Designing a minibinder against a cytochrome c oxidase subunit

The binder covers a patch of a cytochrome c oxidase subunit from Dikarya where one helix ends, a short loop turns and another helix begins, along with a neighboring stretch from earlier in the chain. The binder is a helical miniprotein of 89 residues.

Target sequence, possibly one domain of the protein: MAEQLNLKTVEFDSRFPNQNQTRHCWQSYVDYFRCVNSKGEEFEPCKQFYKAYHTLCPNEWLEKWDEQRESGAFPAKLDA

Starting binder: SLLEMKLEEAYELAVEIIYNVEKLQKMVREGDIDLKKASKILISIKKDLDRMGYLLKTNSFAKIDANLYTTVFNFRKSQYDILFRIFFQ

The two are predicted to dock like this:
Amino acid sequence: MAEQLNLKTVEFDSRFPNQNQTRHCWQSYVDYFRCVNSKGEEFEPCKQFYKAYHTLCPNEWLEKWDEQRESGAFPAKLDA
Amino acid sequence: SLLEMKLEEAYELAVEIIYNVEKLQKMVREGDIDLKKASKILISIKKDLDRMGYLLKTNSFAKIDANLYTTVFNFRKSQYDILFRIFFQ
Repeated sequence: MAEQLNLKTVEFDSRFPNQNQTRHCWQSYVDYFRCVNSKGEEFEPCKQFYKAYHTLCPNEWLEKWDEQRESGAFPAKLDA
Repeated sequence: SLLEMKLEEAYELAVEIIYNVEKLQKMVREGDIDLKKASKILISIKKDLDRMGYLLKTNSFAKIDANLYTTVFNFRKSQYDILFRIFFQ
């Protein structure tokens, strides 16, 4: 559900903080691939997005999104 | 540099923490509760959080990195507190 672009703000509950970080995770993943597609994998400023999504996103989501990118089914545009 | 080494350590801690948090969340989701295993994982998460907090307090990281790892720290600390209560309260 959250992975399907319904990343709207939900009132933050300190006991269940996942909603705000879900948006951060998604945006960092998208920003990383947009950055590297535009500037190349060696462009150092892209690494901030890589670090963000690798430390915020659940591994299961990353596996799914990586498969979607490889198959052309990713739900957002990643080209420059 | 020494600061770059500390930043790499913070990254490695963050990755280890989410890996261990996911193990506990899977245990809760599937109902396959092993309290001894959960206790060991919680101890590992707490140790990593303590180290990460220390690195953030004692090093002057660049603003972007400090913001990221403070965000990660606060997020994972909150998840730790919730998971601890689920298993041991």

At the start, binder helix 1 lays Y11 against target K51, H54 and T55, A14 against T55, and E22 against P58 and N59, while its R29 forms a salt bridge with target E60. From binder helix 3, D65 pairs with target K51, L68 rests on K51 and A52, V72 on L56, and F75 on N18 and Q21. Binder R76 hydrogen-bonds to the target backbone at T55 and L56.

All structures here are predicted, and every effect on binding is judged from a model's rating of the interface, not measured. Each design makes one replacement in the baseline, meaning the best design so far.

Q: What does F75D, in binder helix 3, do to the starting design?

A: It is predicted to bind far worse. The phenylalanine ring lies against target N18 and Q21, and with aspartate the binder can no longer be placed reliably. A short, charged side chain is probably a poor substitute for that broad packing surface. F75 stays.

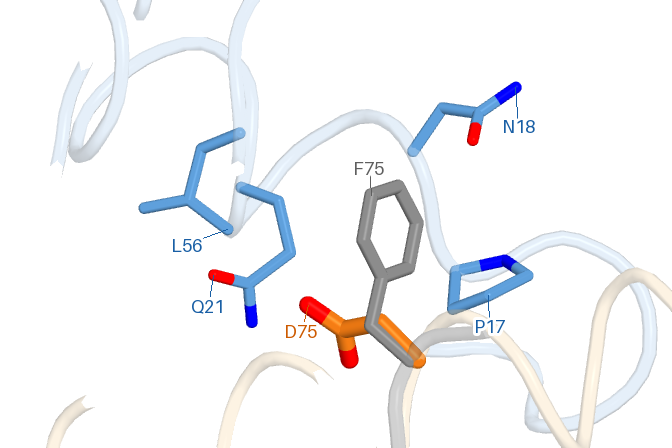
F75D laid onto the earlier pose, with the old side chain gray, the new one orange, and target P17, N18, Q21 and L56 blue. The close-ups each come from a single predicted structure, whose polar contacts are dashed; only those that persist from model to model count as bonds in the text.

Q: How does Q79M, a turn further along, fare?

A: The modelled interaction gets much weaker. Glutamine only grazes target N18, yet the methionine design has no dependable binding position. A polar amide may suit this spot better than a nonpolar chain, but so light a contact does not explain so large a loss. Q79 is kept.

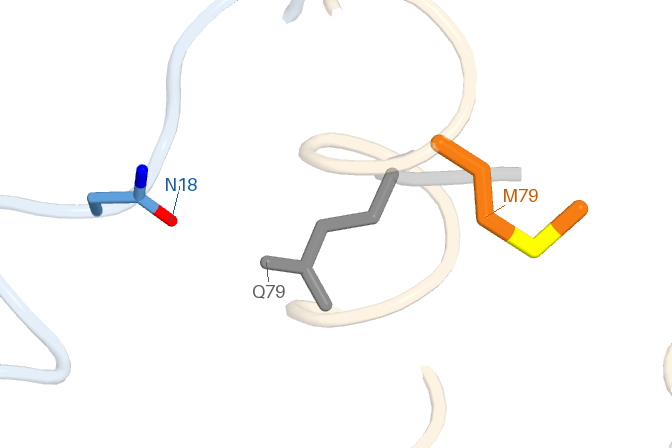
Q79M laid onto the earlier pose, beside target N18.

Q: What follows from I82Q, late in helix 3?

A: This design is predicted to bind better and becomes the baseline. Isoleucine brushes target R15 and P17, whereas glutamine settles against target L7. The binder shifts, and its S78 meets target F16. The gain may come from this reseating as much as from the polar amide itself.

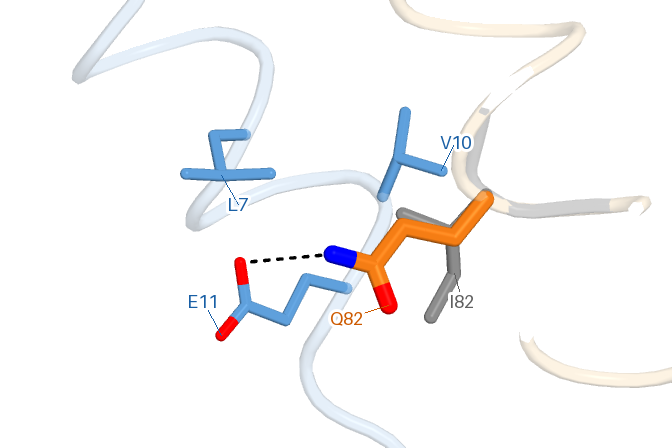
I82Q with target L7, V10 and E11, the old binder laid onto the new pose.

Q: With Q82 in place, what is the effect of Y19N in helix 1?

A: The replacement is predicted to be beneficial and is carried forward. Tyrosine hardly engages target N59, but the smaller asparagine hydrogen-bonds to it, suggesting that a short polar group fits better here. The binder moves again and its S78 leaves target F16, so that contact appears dispensable.

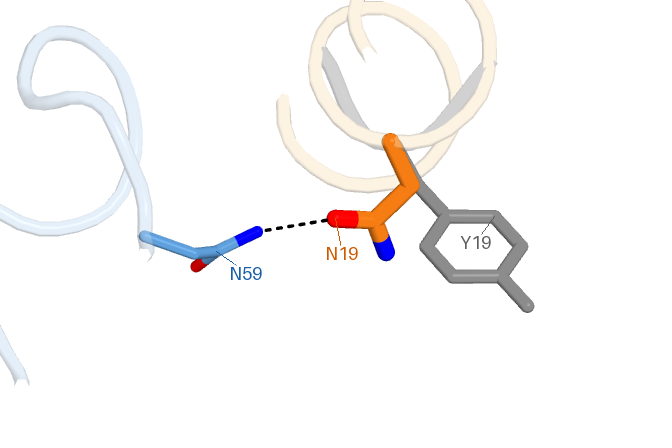
Y19N with target N59, the old binder laid onto the new pose.

Q: What about I18K, next door?

A: The design is predicted to bind more tightly, and K18 joins the baseline. Isoleucine only skims the target from H54 to P58. In an adjusted pose, lysine hydrogen-bonds to target N59 and to the backbone of H54 and C57. Carbonyl groups at the end of a helix often lack partners, and a long side chain with a positive tip plausibly satisfies them.

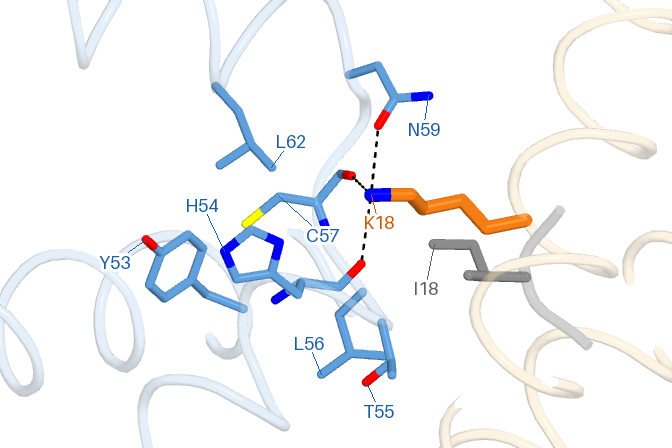
I18K among target Y53, H54, T55, L56, C57, N59 and L62.

Q: How does E22D, also in helix 1, compare?

A: It is inferior by the score, so E22 remains. Glutamate lies against target P58 and N59 and hydrogen-bonds to both the backbone and the side chain of N59. Aspartate keeps only the backbone bond as the binder shifts. The charge is the same, so the shorter reach is the likely cause.

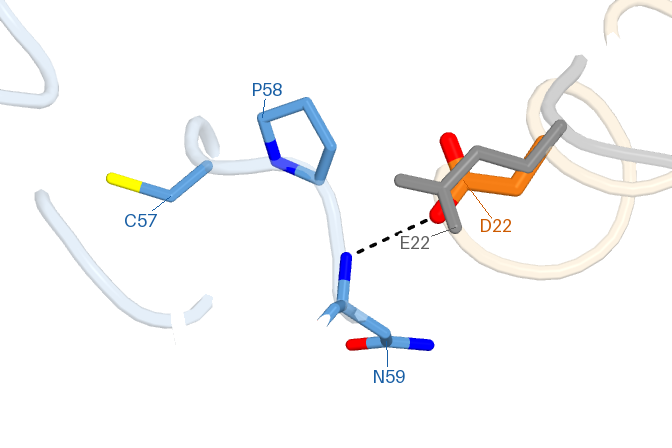
E22D beside target C57, P58 and N59.

Q: What does the charge reversal K77E do in helix 3?

A: It is predicted to be neutral. The pose moves, but neither side chain holds a lasting contact with the target, which probably explains why the charge matters little. The baseline keeps K77.

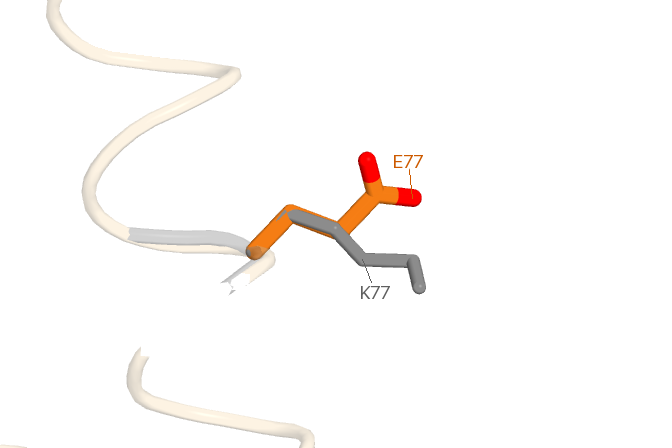
K77E, the old binder laid onto the new pose, with no target residue close enough to draw.

Q: What happens with D65E, earlier in that helix?

A: The modelled interaction is about as strong as before. Aspartate forms a salt bridge with target K51, while the longer glutamate finds no regular partner in the shifted pose. The bridge seems to contribute little, as is common for ion pairs that compete with water. D65 is retained.

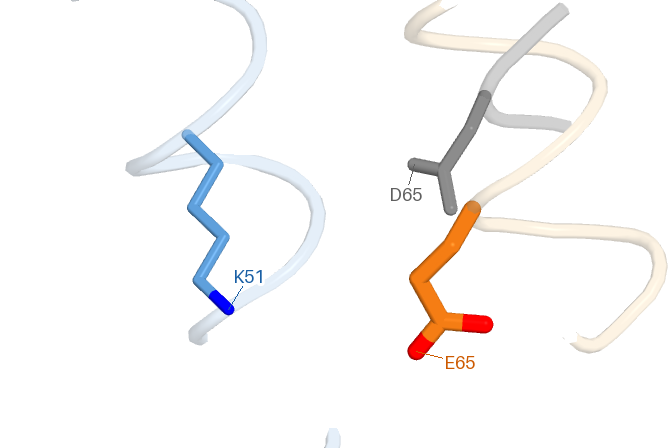
D65E beside target K51.

Q: How does the baseline respond to K18F in helix 1?

A: Predicted binding becomes far weaker, and K18 stays. The ring rests on target L56, C57 and P58 but cannot make lysine's hydrogen bonds to H54, C57 and N59. As the pose changes, binder E22 leaves target P58 and binder D65 parts from target K51. Both isoleucine and phenylalanine rank below lysine, suggesting that this site favors a hydrogen-bond donor over nonpolar bulk.

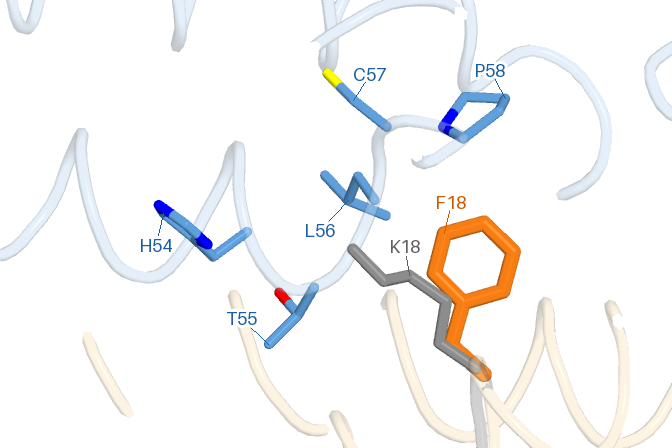
K18F with target H54 through P58, the old binder laid onto the new pose.

Q: What comes of D50F, in helix 2?

A: The design is level with the baseline by the score and is not adopted. Trading an acid for an aromatic ring is a big chemical change, and the pose does shift, but neither residue stays in touch with the target.

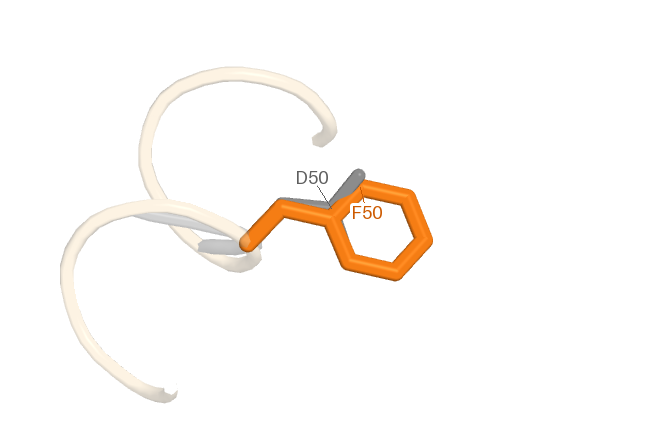
D50F, the old binder laid onto the new pose, with no target residue in drawing range.

Q: And N67Y, in helix 3?

A: It is predicted to bind about equally well. Asparagine has no persistent target partner, and tyrosine just reaches target H24 in a shifted pose. That glancing contact is presumably too small to matter, and N67 remains.

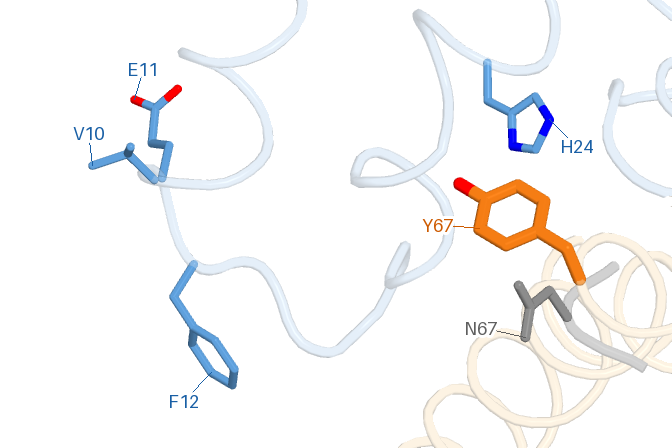
N67Y with target V10, E11, F12 and H24.

Q: What is the result of V72Y, in the middle of helix 3?

A: The replacement is predicted to be strongly deleterious. Valine sits against target L56. Tyrosine touches both T55 and L56 and hydrogen-bonds to the T55 backbone, but the binder is displaced, and its D65 and L68 lose hold of target K51. The large ring probably disturbs a close fit, at a cost its new contacts cannot repay. V72 is kept.

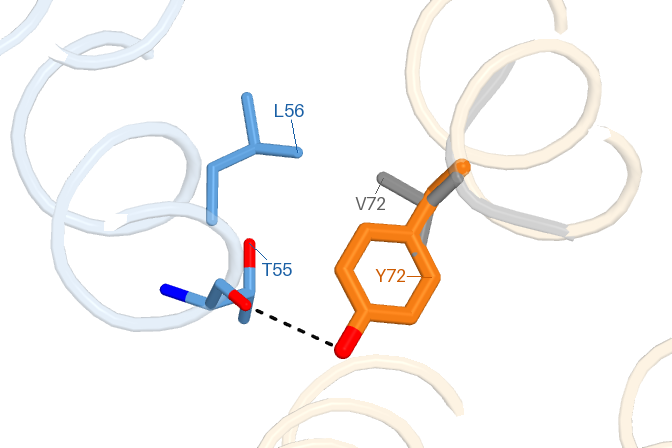
V72Y with target T55 and L56, the old binder laid onto the new pose.

Q: How does the adjacent replacement F73M turn out?

A: This design is far inferior by the score. F73 has no consistent contact with the target, yet with methionine no trustworthy arrangement of the complex emerges. The contacts do not explain this, although the ring might support the binder's own fold. The baseline keeps F73.

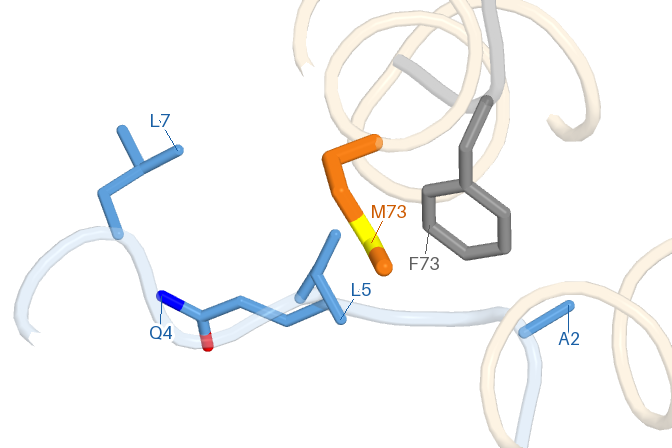
F73M laid onto the earlier pose, with target A2, Q4, L5 and L7.

Q: What does V15L do in helix 1?

A: Predicted binding is essentially unchanged. Valine lightly meets target H54 and T55, and the longer leucine lies more fully against them as the binder adjusts. Either nonpolar side chain seems to fit, and V15 stays.

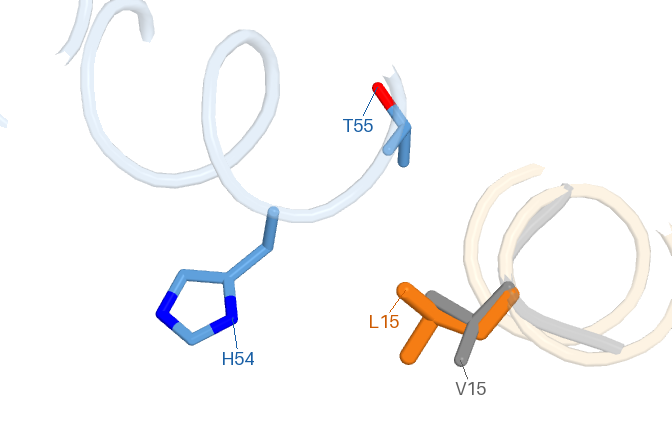
V15L with target H54 and T55, the old binder laid onto the new pose.

Q: Where does R76W, in helix 3, rank?

A: It is predicted to bind worse, so R76 remains. Both side chains hydrogen-bond to the backbone of target T55, but with tryptophan the pose shifts and binder D65 loses its bridge to target K51. D65E gives up that bridge without penalty, so a likelier cause is the loss of arginine's charge or flexibility near the end of the target helix.

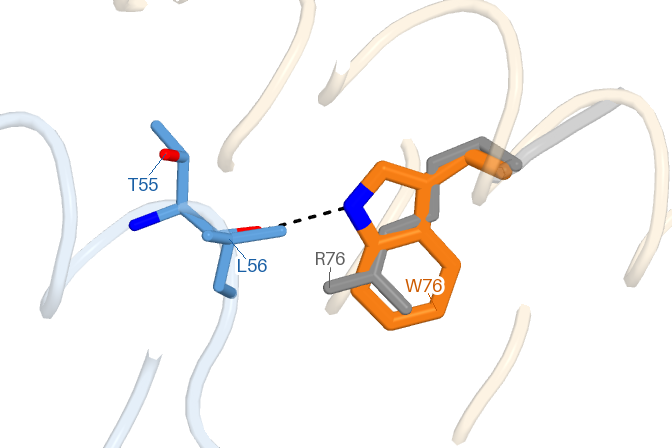
R76W with target T55 and L56, the old binder laid onto the new pose.

Q: What is the effect of N19D in helix 1?

A: The replacement is predicted to be neutral, and N19 is retained. Aspartate is close to asparagine in size and also hydrogen-bonds to target N59, despite a shift in pose. Taken with the tyrosine result, this suggests that a short hydrogen-bonding group matters more here than charge.

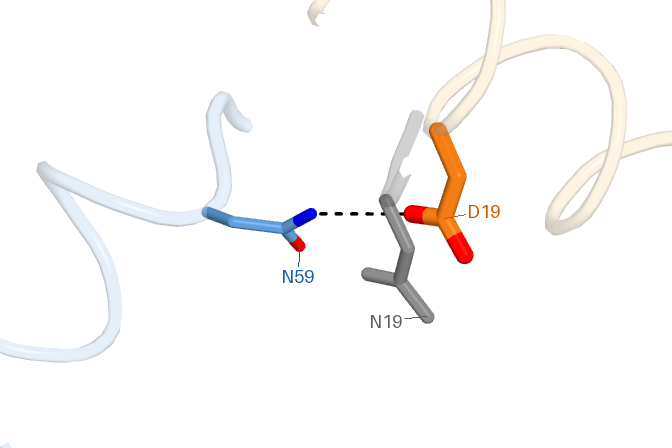
N19D beside target N59.

Q: How does N74T, in helix 3, fare?

A: The modelled interaction holds about steady. Asparagine makes no sustained target contact, and threonine only brushes target V10 as the binder moves, so this position seems peripheral. The baseline is unchanged.

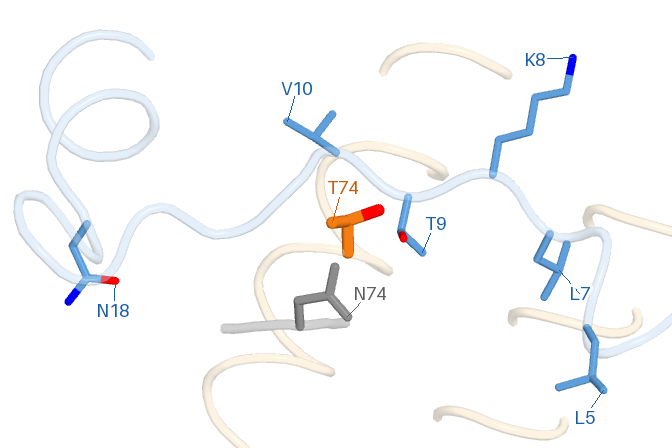
N74T with target L5, L7, K8, T9, V10 and N18.

The best design overall carries I18K, Y19N and I82Q. It is predicted to bind far better than the start, and its interface is modelled with confidence.

Its sequence: SLLEMKLEEAYELAVEIKNNVEKLQKMVREGDIDLKKASKILISIKKDLDRMGYLLKTNSFAKIDANLYTTVFNFRKSQYDQLFRIFFQ

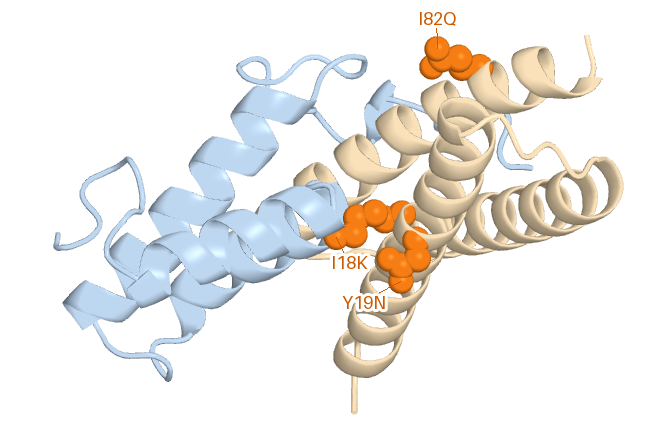
The whole final complex, with the target pale blue, the binder pale orange and the side chains that differ from the start as orange spheres.

On binder helix 1, the predictions favor polar side chains of suitable length facing the target's turn from H54 to N59: lysine at 18 to reach the backbone, asparagine or aspartate at 19 to bond with N59, and glutamate at 22 to span P58 and N59. Binder Y11, A14, I64 and L68 add packing along the target helix from Q48 to T55, though no replacement tests them.

On helix 3, they favor a compact valine at 72 against target L56, phenylalanine at 75 against Q21 and L56, and arginine at 76 on the T55 backbone. Glutamine is preferred at 79 and 82, and phenylalanine at 73, for less evident reasons. Binder positions 15, 50, 65, 67, 74 and 77 tolerate the replacements tried. The predictions argue against nonpolar residues at 18, tyrosine at 19, a shorter acid at 22, bulky rings at 72 or 76, aspartate at 75, and methionine at 73 or 79.